The starting design was a nanobody of 124 residues, modeled against a helix-turn-helix transcriptional regulator from Spirochaetales. The target sequence may represent only one domain of that protein.

Target sequence: METKMIGEAIRQLRLAQNMTQQDLMDRAHLTRSQIHYIEKNKRTPRKQTLENISAAFGMSLFELLSYVFQ

Starting nanobody sequence: QVQLVESGGGLVQAGGSLRLSCAASGRTDSINIMGWFRQAPGKEREFVAAIVLIYDITYYADSVKGRFTISRDNAKNTVYLQMNSLKPEDTAVYYCAALKDYTSPYRAEAYDYWGQGTQVTVSS

This is the structural model for those sequences.
Amino acid sequence: METKMIGEAIRQLRLAQNMTQQDLMDRAHLTRSQIHYIEKNKRTPRKQTLENISAAFGMSLFELLSYVFQ
Amino acid sequence: QVQLVESGGGLVQAGGSLRLSCAASGRTDSINIMGWFRQAPGKEREFVAAIVLIYDITYYADSVKGRFTISRDNAKNTVYLQMNSLKPEDTAVYYCAALKDYTSPYRAEAYDYWGQGTQVTVSS
Repeated sequence: METKMIGEAIRQLRLAQNMTQQDLMDRAHLTRSQIHYIEKNKRTPRKQTLENISAAFGMSLFELLSYVFQ
Repeated sequence: QVQLVESGGGLVQAGGSLRLSCAASGRTDSINIMGWFRQAPGKEREFVAAIVLIYDITYYADSVKGRFTISRDNAKNTVYLQMNSLKPEDTAVYYCAALKDYTSPYRAEAYDYWGQGTQVTVSS
């Protein structure tokens, strides 16, 4: 297994849940710019953004980070 | 630019304890994970422990679980490694490392900044 960065993990989770980028933007309260740069690993999400993203996936932050770090 | 300075290493008898410190300076607001690695002579640098700074989520190598504890102070510029029940096989140079991104804390190659290391020697 290749080590993934958080942006790729977010993209993989979004696709696995059949979500568009717009769906994630709406659920996690993100702008188009934020989702674009986060998924491309061009911007490291801040605490609140990570919490919003994990909640949008129905996951705790610990679960999200465990997925990223596996 | 981030600078990391380890301290607290030394000589200790087996069964003893040491507490290592890692002081971070510079642009530390971009650091999200800090970790400890160690390298014994003739061996590869190996993961010891890591902490996700804003959540205090910790990770440990199996060889140190239950004996070592990684923590940080509230100022968030200093990370500690409390090492209890030390064994001769814990003898190594211990390195502090810092990671900007949320990616695997277990891989040394992922870390952006490294300290110079502090020697820990555990005698029988």

Residues are numbered sequentially along each chain, without an antibody numbering scheme. All structures and effects on binding described here were computed, and none was tested by experiment.

The nanobody met the target with all three CDR loops. I33 in CDR1, V52 and Y59 in CDR2, and P105 in CDR3 gathered around target F69, in the C-terminal helix. Elsewhere in CDR2, I54 and Y55 lay against target K47, Y55 also reached target L61, and I57 rested on target F62. In CDR3, Y102 packed against target I6, T44, L50 and L65 and formed a backbone-to-backbone hydrogen bond with I6. Binder D101 and T103 both touched target M5, and they hydrogen-bonded to target T44 and the backbone of target K4, respectively. Binder R107 lay against target T3 and hydrogen-bonded to it.

Each variant was made from the best design so far, termed the template, and was compared with it.

When N to Y at position 32 was introduced, the predicted verdict for binding was no change. This CDR1 asparagine had only grazed target T44, whereas the tyrosine packed against it. Binder Y55 also gained contact with target E51, but D101 lost its packing on target M5 and R107 its packing on target T3. The gains and losses may have offset each other, and the edit was not kept.

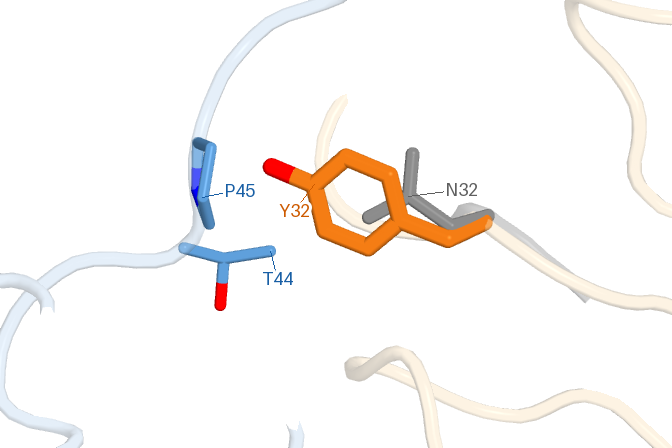
N to Y at position 32 beside target T44 and P45, with the old side chain in gray, the new one in orange and target residues in blue. The close-ups each come from a single predicted structure, whose polar contacts are dashed; the text counts only contacts that most of the models share.

It seemed from the modeling that the variant with Y to W at position 55 bound less strongly than the template. The CDR2 tyrosine had lain against target K47 and L61, but with tryptophan no reliable pose emerged. The larger indole ring may have fitted poorly between these helical residues.

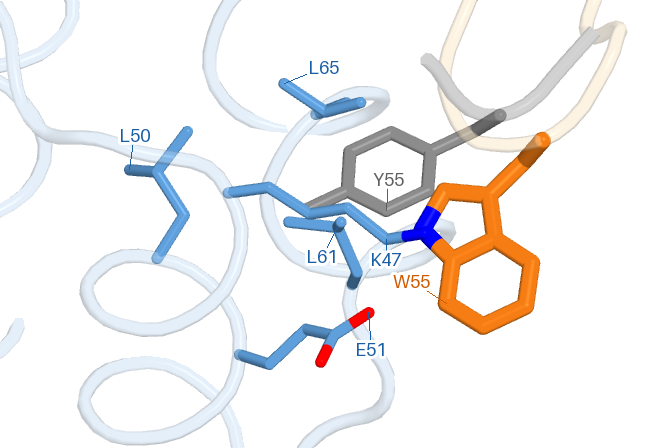
Y to W at position 55, with target K47, L50, E51, L61 and L65.

In terms of predicted binding, Y to H at position 59 made the nanobody inferior to the template. The tyrosine, also in CDR2, had rested on target F69, while the histidine variant could not be placed with confidence. A smaller, more polar ring was plausibly a poorer partner for the target's phenylalanine.

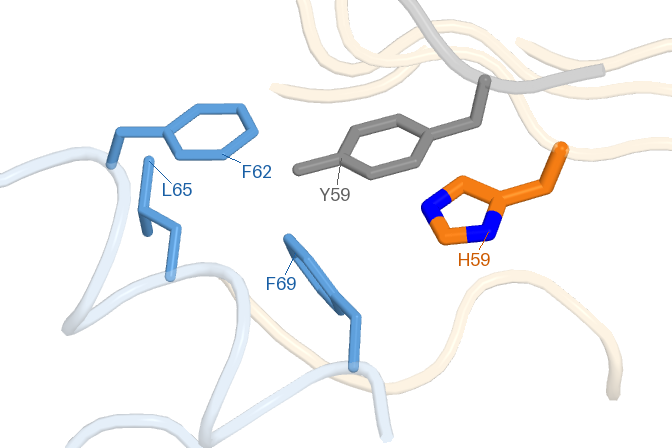
Y to H at position 59, with target F62, L65 and F69.

The variant with V to L at position 52 lost affinity in the prediction. Valine had been part of the cluster around target F69, and leucine left the pose uncertain. Both side chains are hydrophobic, so the likelier cause was shape: leucine reaches farther and branches at a different carbon.

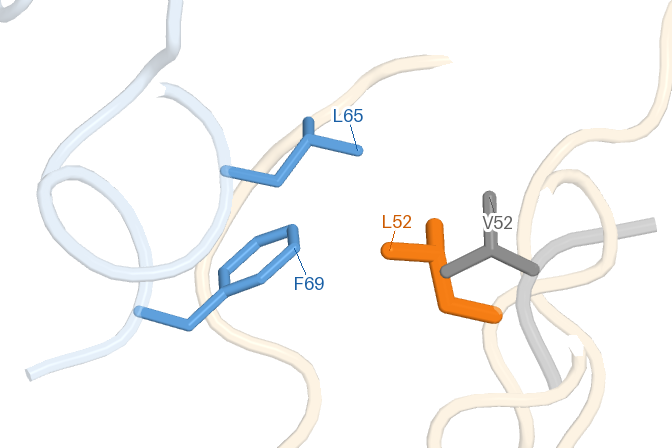
V to L at position 52, with target L65 and F69.

Next came S to L at position 104, which was predicted to worsen binding greatly. This CDR3 serine had sat at the margin of target T3, K4 and F69, and the leucine variant found no dependable pose. Light contact evidently did not guarantee room for a larger side chain.

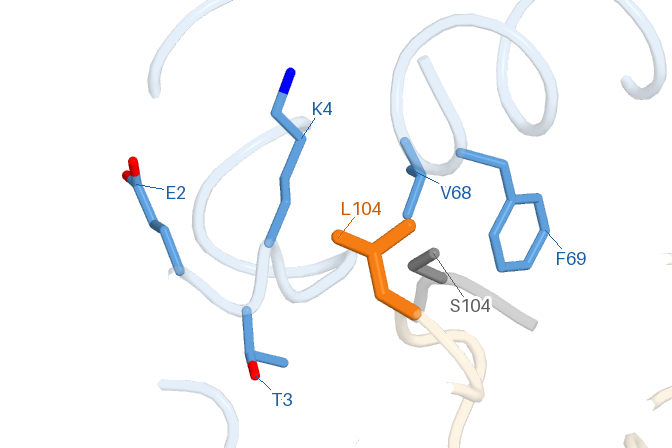
S to L at position 104, with target E2, T3, K4, V68 and F69.

Under Y to W at position 59, computed affinity went down. The tyrosine's packing on target F69 gave way to an uncertain placement of the nanobody. Tryptophan offers more aromatic surface, but its fused rings may have been too broad for the site.

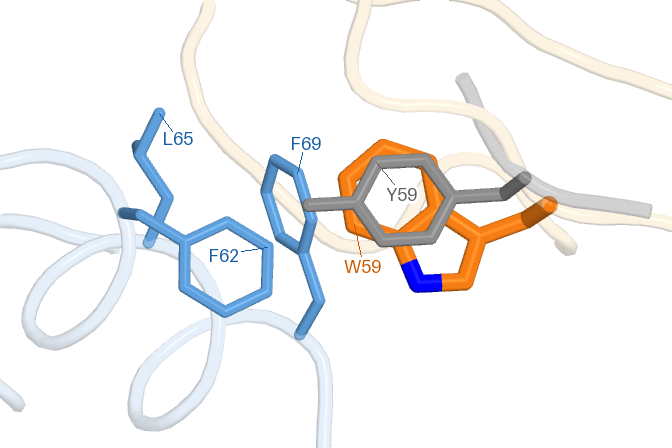
Y to W at position 59, with target F62, L65 and F69.

When S to K at position 104 was introduced, the predicted verdict was impairment. The serine's faint contacts with target T3, K4 and F69 again gave way to an unreliable pose. Lysine and leucine differ sharply in polarity, which pointed to their greater size as the shared difficulty. The starting design remained the template.

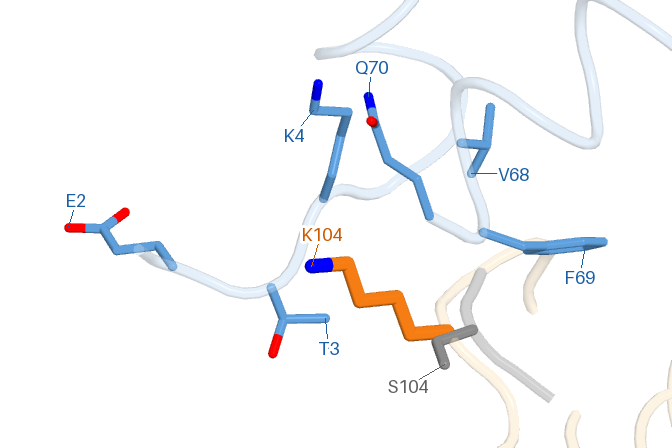
S to K at position 104, with target E2, T3, K4, V68, F69 and Q70.

The variant with Y to F at position 59 seemed, by prediction, to bind more strongly than the template. Tyrosine had packed only on target F69, whereas phenylalanine lay against F62, L65, S66 and F69 along the same helix. Removing the hydroxyl probably let the ring settle on this largely nonpolar surface without burying a polar group.

The pose shifted as well. Binder Y55 gained packing on target L50 and L65 and a hydrogen bond to the backbone of target P45. Binder I54 left target K47, and D101 lost both its packing on target M5 and its hydrogen bond to target T44. The advantage may therefore have come from the new seating as a whole. This variant became the template.

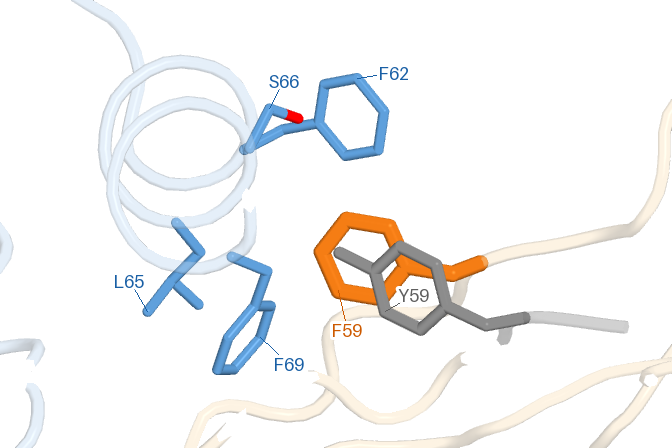
Y to F at position 59, with target F62, L65, S66 and F69.

For binding, T to S at position 103 was expected to leave the nanobody on par with the template. In the shifted pose, this CDR3 threonine only brushed target M5 and F69, and serine retained just the slight touch on F69. The missing methyl group apparently contributed little, and the edit was set aside.

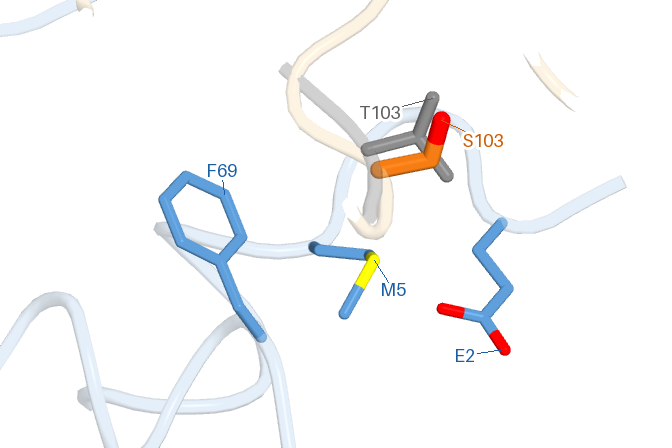
T to S at position 103, with target E2, M5 and F69.

The variant with Y to N at position 106 suffered a large loss of predicted affinity. The CDR3 tyrosine had made only marginal contact with target F69, and asparagine made no consistent contact with the target. These contacts did not explain so large an effect. The ring may have supported the conformation of CDR3, although that remained conjecture.

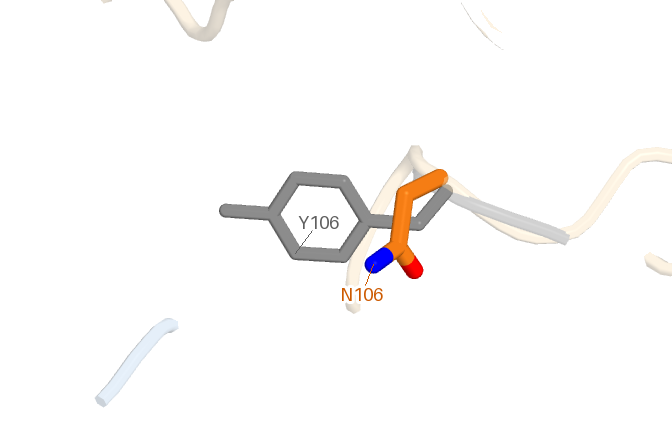
Y to N at position 106, with the old binder laid onto the new pose and no target residue close enough to be drawn.

The next edit, Y to D at position 55, tended to worsen modeled binding severely. In the template, the tyrosine packed against target I6, K47, L50 and L65 and hydrogen-bonded to the backbone of P45. Aspartate touched only target L61, and the pose moved. Binder I54 gained target K47 and L61, and Y102 gained target L50, but I57 lost target L61 and L65, and F59 lost target F62. A short, charged side chain presumably could not replace a ring in so hydrophobic a site, even with the target's lysine nearby.

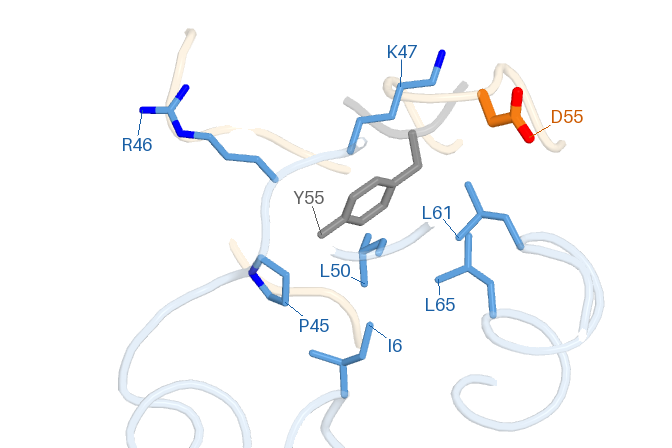
Y to D at position 55, with target I6, P45, R46, K47, L50, L61 and L65.

Under R to T at position 107, predicted affinity held steady. Although this CDR3 arginine had engaged target T3 in the starting design, it had no lasting contact in the template, and neither did threonine. Its length and charge appeared dispensable in this pose, but the edit offered no advantage and was not kept.

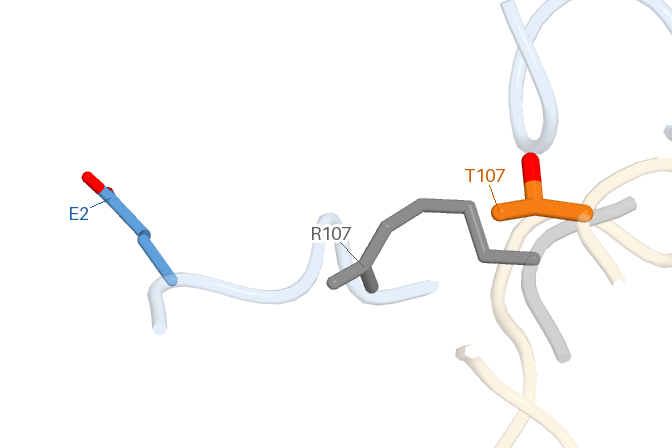
R to T at position 107, with target E2.

With T to I at position 103, the computed verdict for binding was no change. Isoleucine packed against target T3, in place of the threonine's glancing contacts with target M5 and F69. Added hydrophobic surface seemed to be worth little against the target's N-terminal loop.

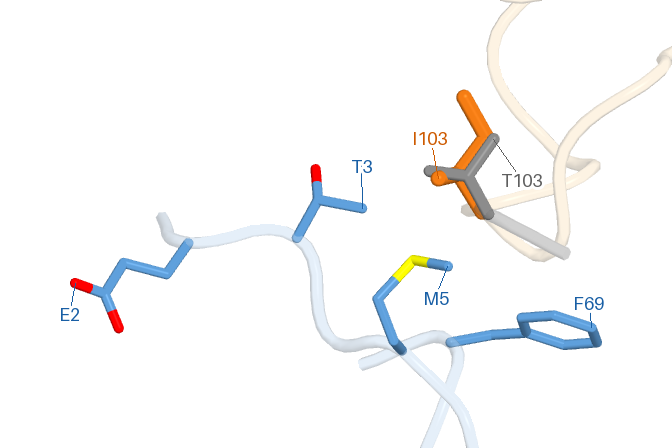
T to I at position 103, with target E2, T3, M5 and F69.

It seemed from the models that the variant with T to A at position 103 bound about as strongly as the template. Alanine likewise exchanged the faint contacts with target M5 and F69 for packing on T3. Since serine, isoleucine and alanine all performed like threonine, neither the hydroxyl nor the size of this side chain appeared to matter much. Threonine was retained.

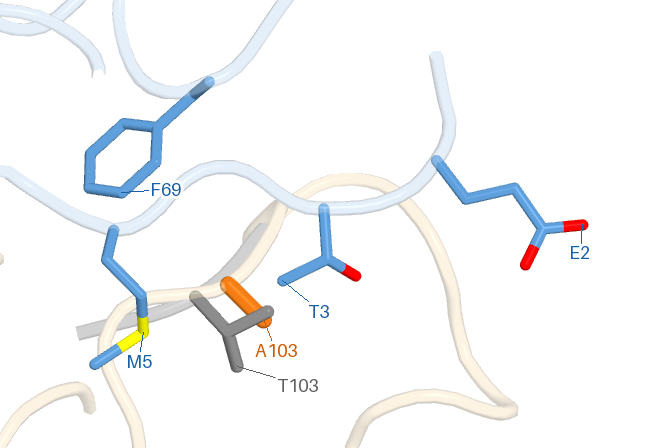
T to A at position 103, with target E2, T3, M5 and F69.

In terms of predicted binding, I to V at position 57 made the nanobody superior to the template. Both residues packed on target L61, F62 and L65, so the partners of this CDR2 position were unchanged. The difference appeared next door, where binder D56 formed a salt bridge with target K47. Valine, one carbon smaller, may have allowed the loop to adjust and bring the charges together while preserving the hydrophobic fit. This variant became the template, carrying both V57 and F59.

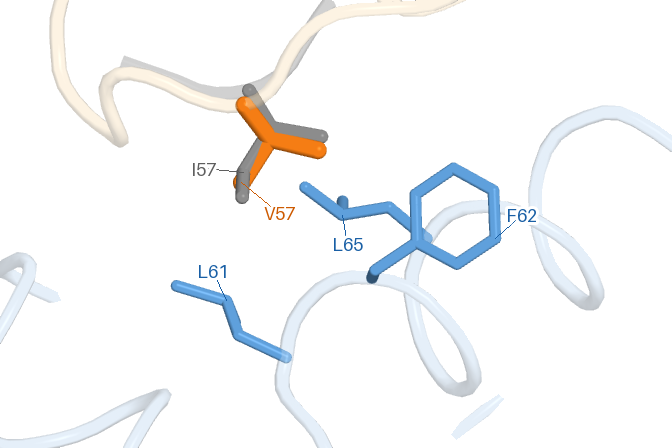
I to V at position 57, with target L61, F62 and L65.

The variant with S to L at position 104, now made on this template, lost predicted affinity. Leucine packed against target F69, which serine had only skimmed, but the salt bridge between binder D56 and target K47 disappeared. The penalty was milder than on the starting design, yet it again suggested that bulk here disturbed the seating of the nanobody.

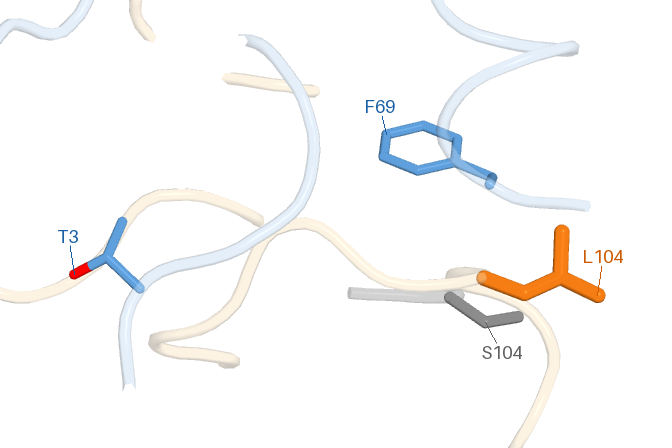
S to L at position 104, with target T3 and F69.

The reversion of F to Y at position 59 was expected to worsen binding. Tyrosine kept the packing on target F62 and F69 and hydrogen-bonded to both the side chain and the backbone of target S66, but it lost the packing on L65 and S66. The new bonds apparently did not repay that loss and the cost of taking the hydroxyl out of water. Phenylalanine was thus preferred to tyrosine with either isoleucine or valine at position 57.

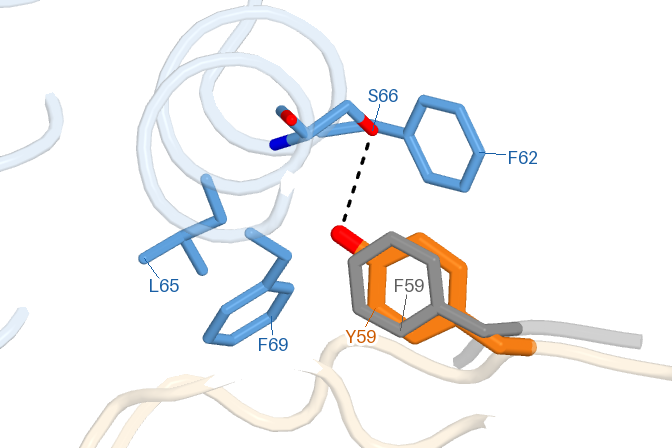
F to Y at position 59, with target F62, L65, S66 and F69.

Under Y to N at position 55, computed affinity fell sharply. The tyrosine had packed against target I6, K47, L50 and L65 and bonded to the P45 backbone, whereas the asparagine variant had no credible pose. Because neutral asparagine and charged aspartate both fared so poorly, the loss of the ring and its reach was a likelier explanation than charge alone.

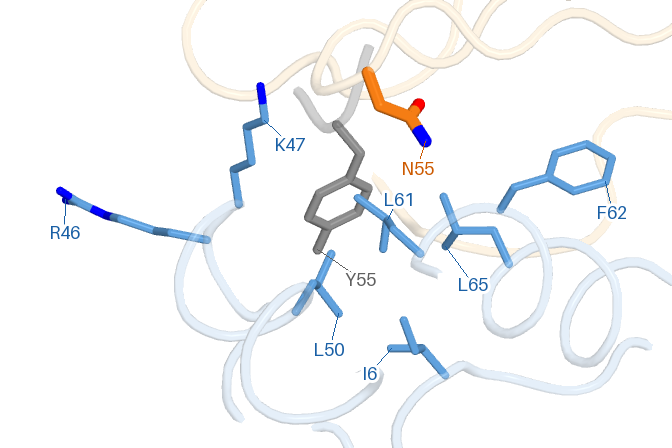
Y to N at position 55, with target I6, R46, K47, L50, L61, F62 and L65.

The best design overall combined Y to F at position 59 with I to V at position 57. It was predicted to bind far better than the starting design, although its interface was modeled with only moderate confidence.

Final nanobody sequence: QVQLVESGGGLVQAGGSLRLSCAASGRTDSINIMGWFRQAPGKEREFVAAIVLIYDVTFYADSVKGRFTISRDNAKNTVYLQMNSLKPEDTAVYYCAALKDYTSPYRAEAYDYWGQGTQVTVSS

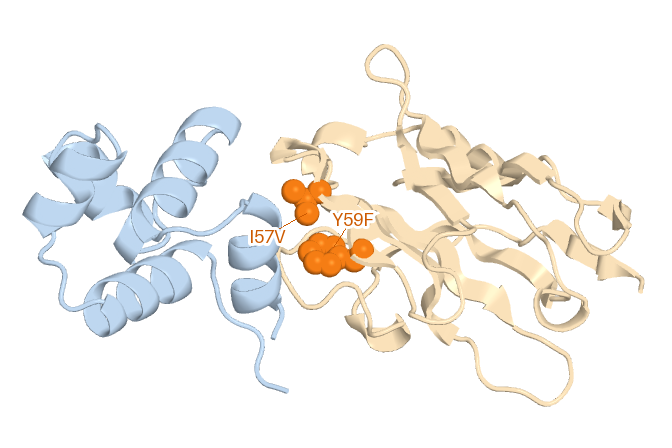
The whole final complex, with the target in pale blue, the binder in pale orange and the side chains that differ from the start as orange spheres.

Taken together, the predictions favored a closely fitted hydrophobic surface against the target's helices, supplied mainly by CDR2. Binder position 59 called for phenylalanine along target F62, L65, S66 and F69, and position 57 for valine over isoleucine against target L61, F62 and L65. Position 55 called for tyrosine, whose ring covered target I6, K47, L50 and L65 while the residue hydrogen-bonded to the P45 backbone. Beside it, binder D56 supplied a negative charge for target K47. Binder I33, V52 and P105 surrounded target F69, and Y102 lay on target I6 and T44, although of these only V52 was varied.

The predictions disfavored more polar or larger rings at binder position 59, tryptophan or short polar residues at 55, leucine at 52, and bulky replacements for S104. They also favored keeping Y106, despite its slight contact with the target. Positions 32, 103 and 107 tolerated the edits tried but yielded no gain. On this target, added bulk or extra hydrogen bonds did not by themselves improve predicted binding, and both gains came from slightly trimming side chains that already lay against the hydrophobic patch.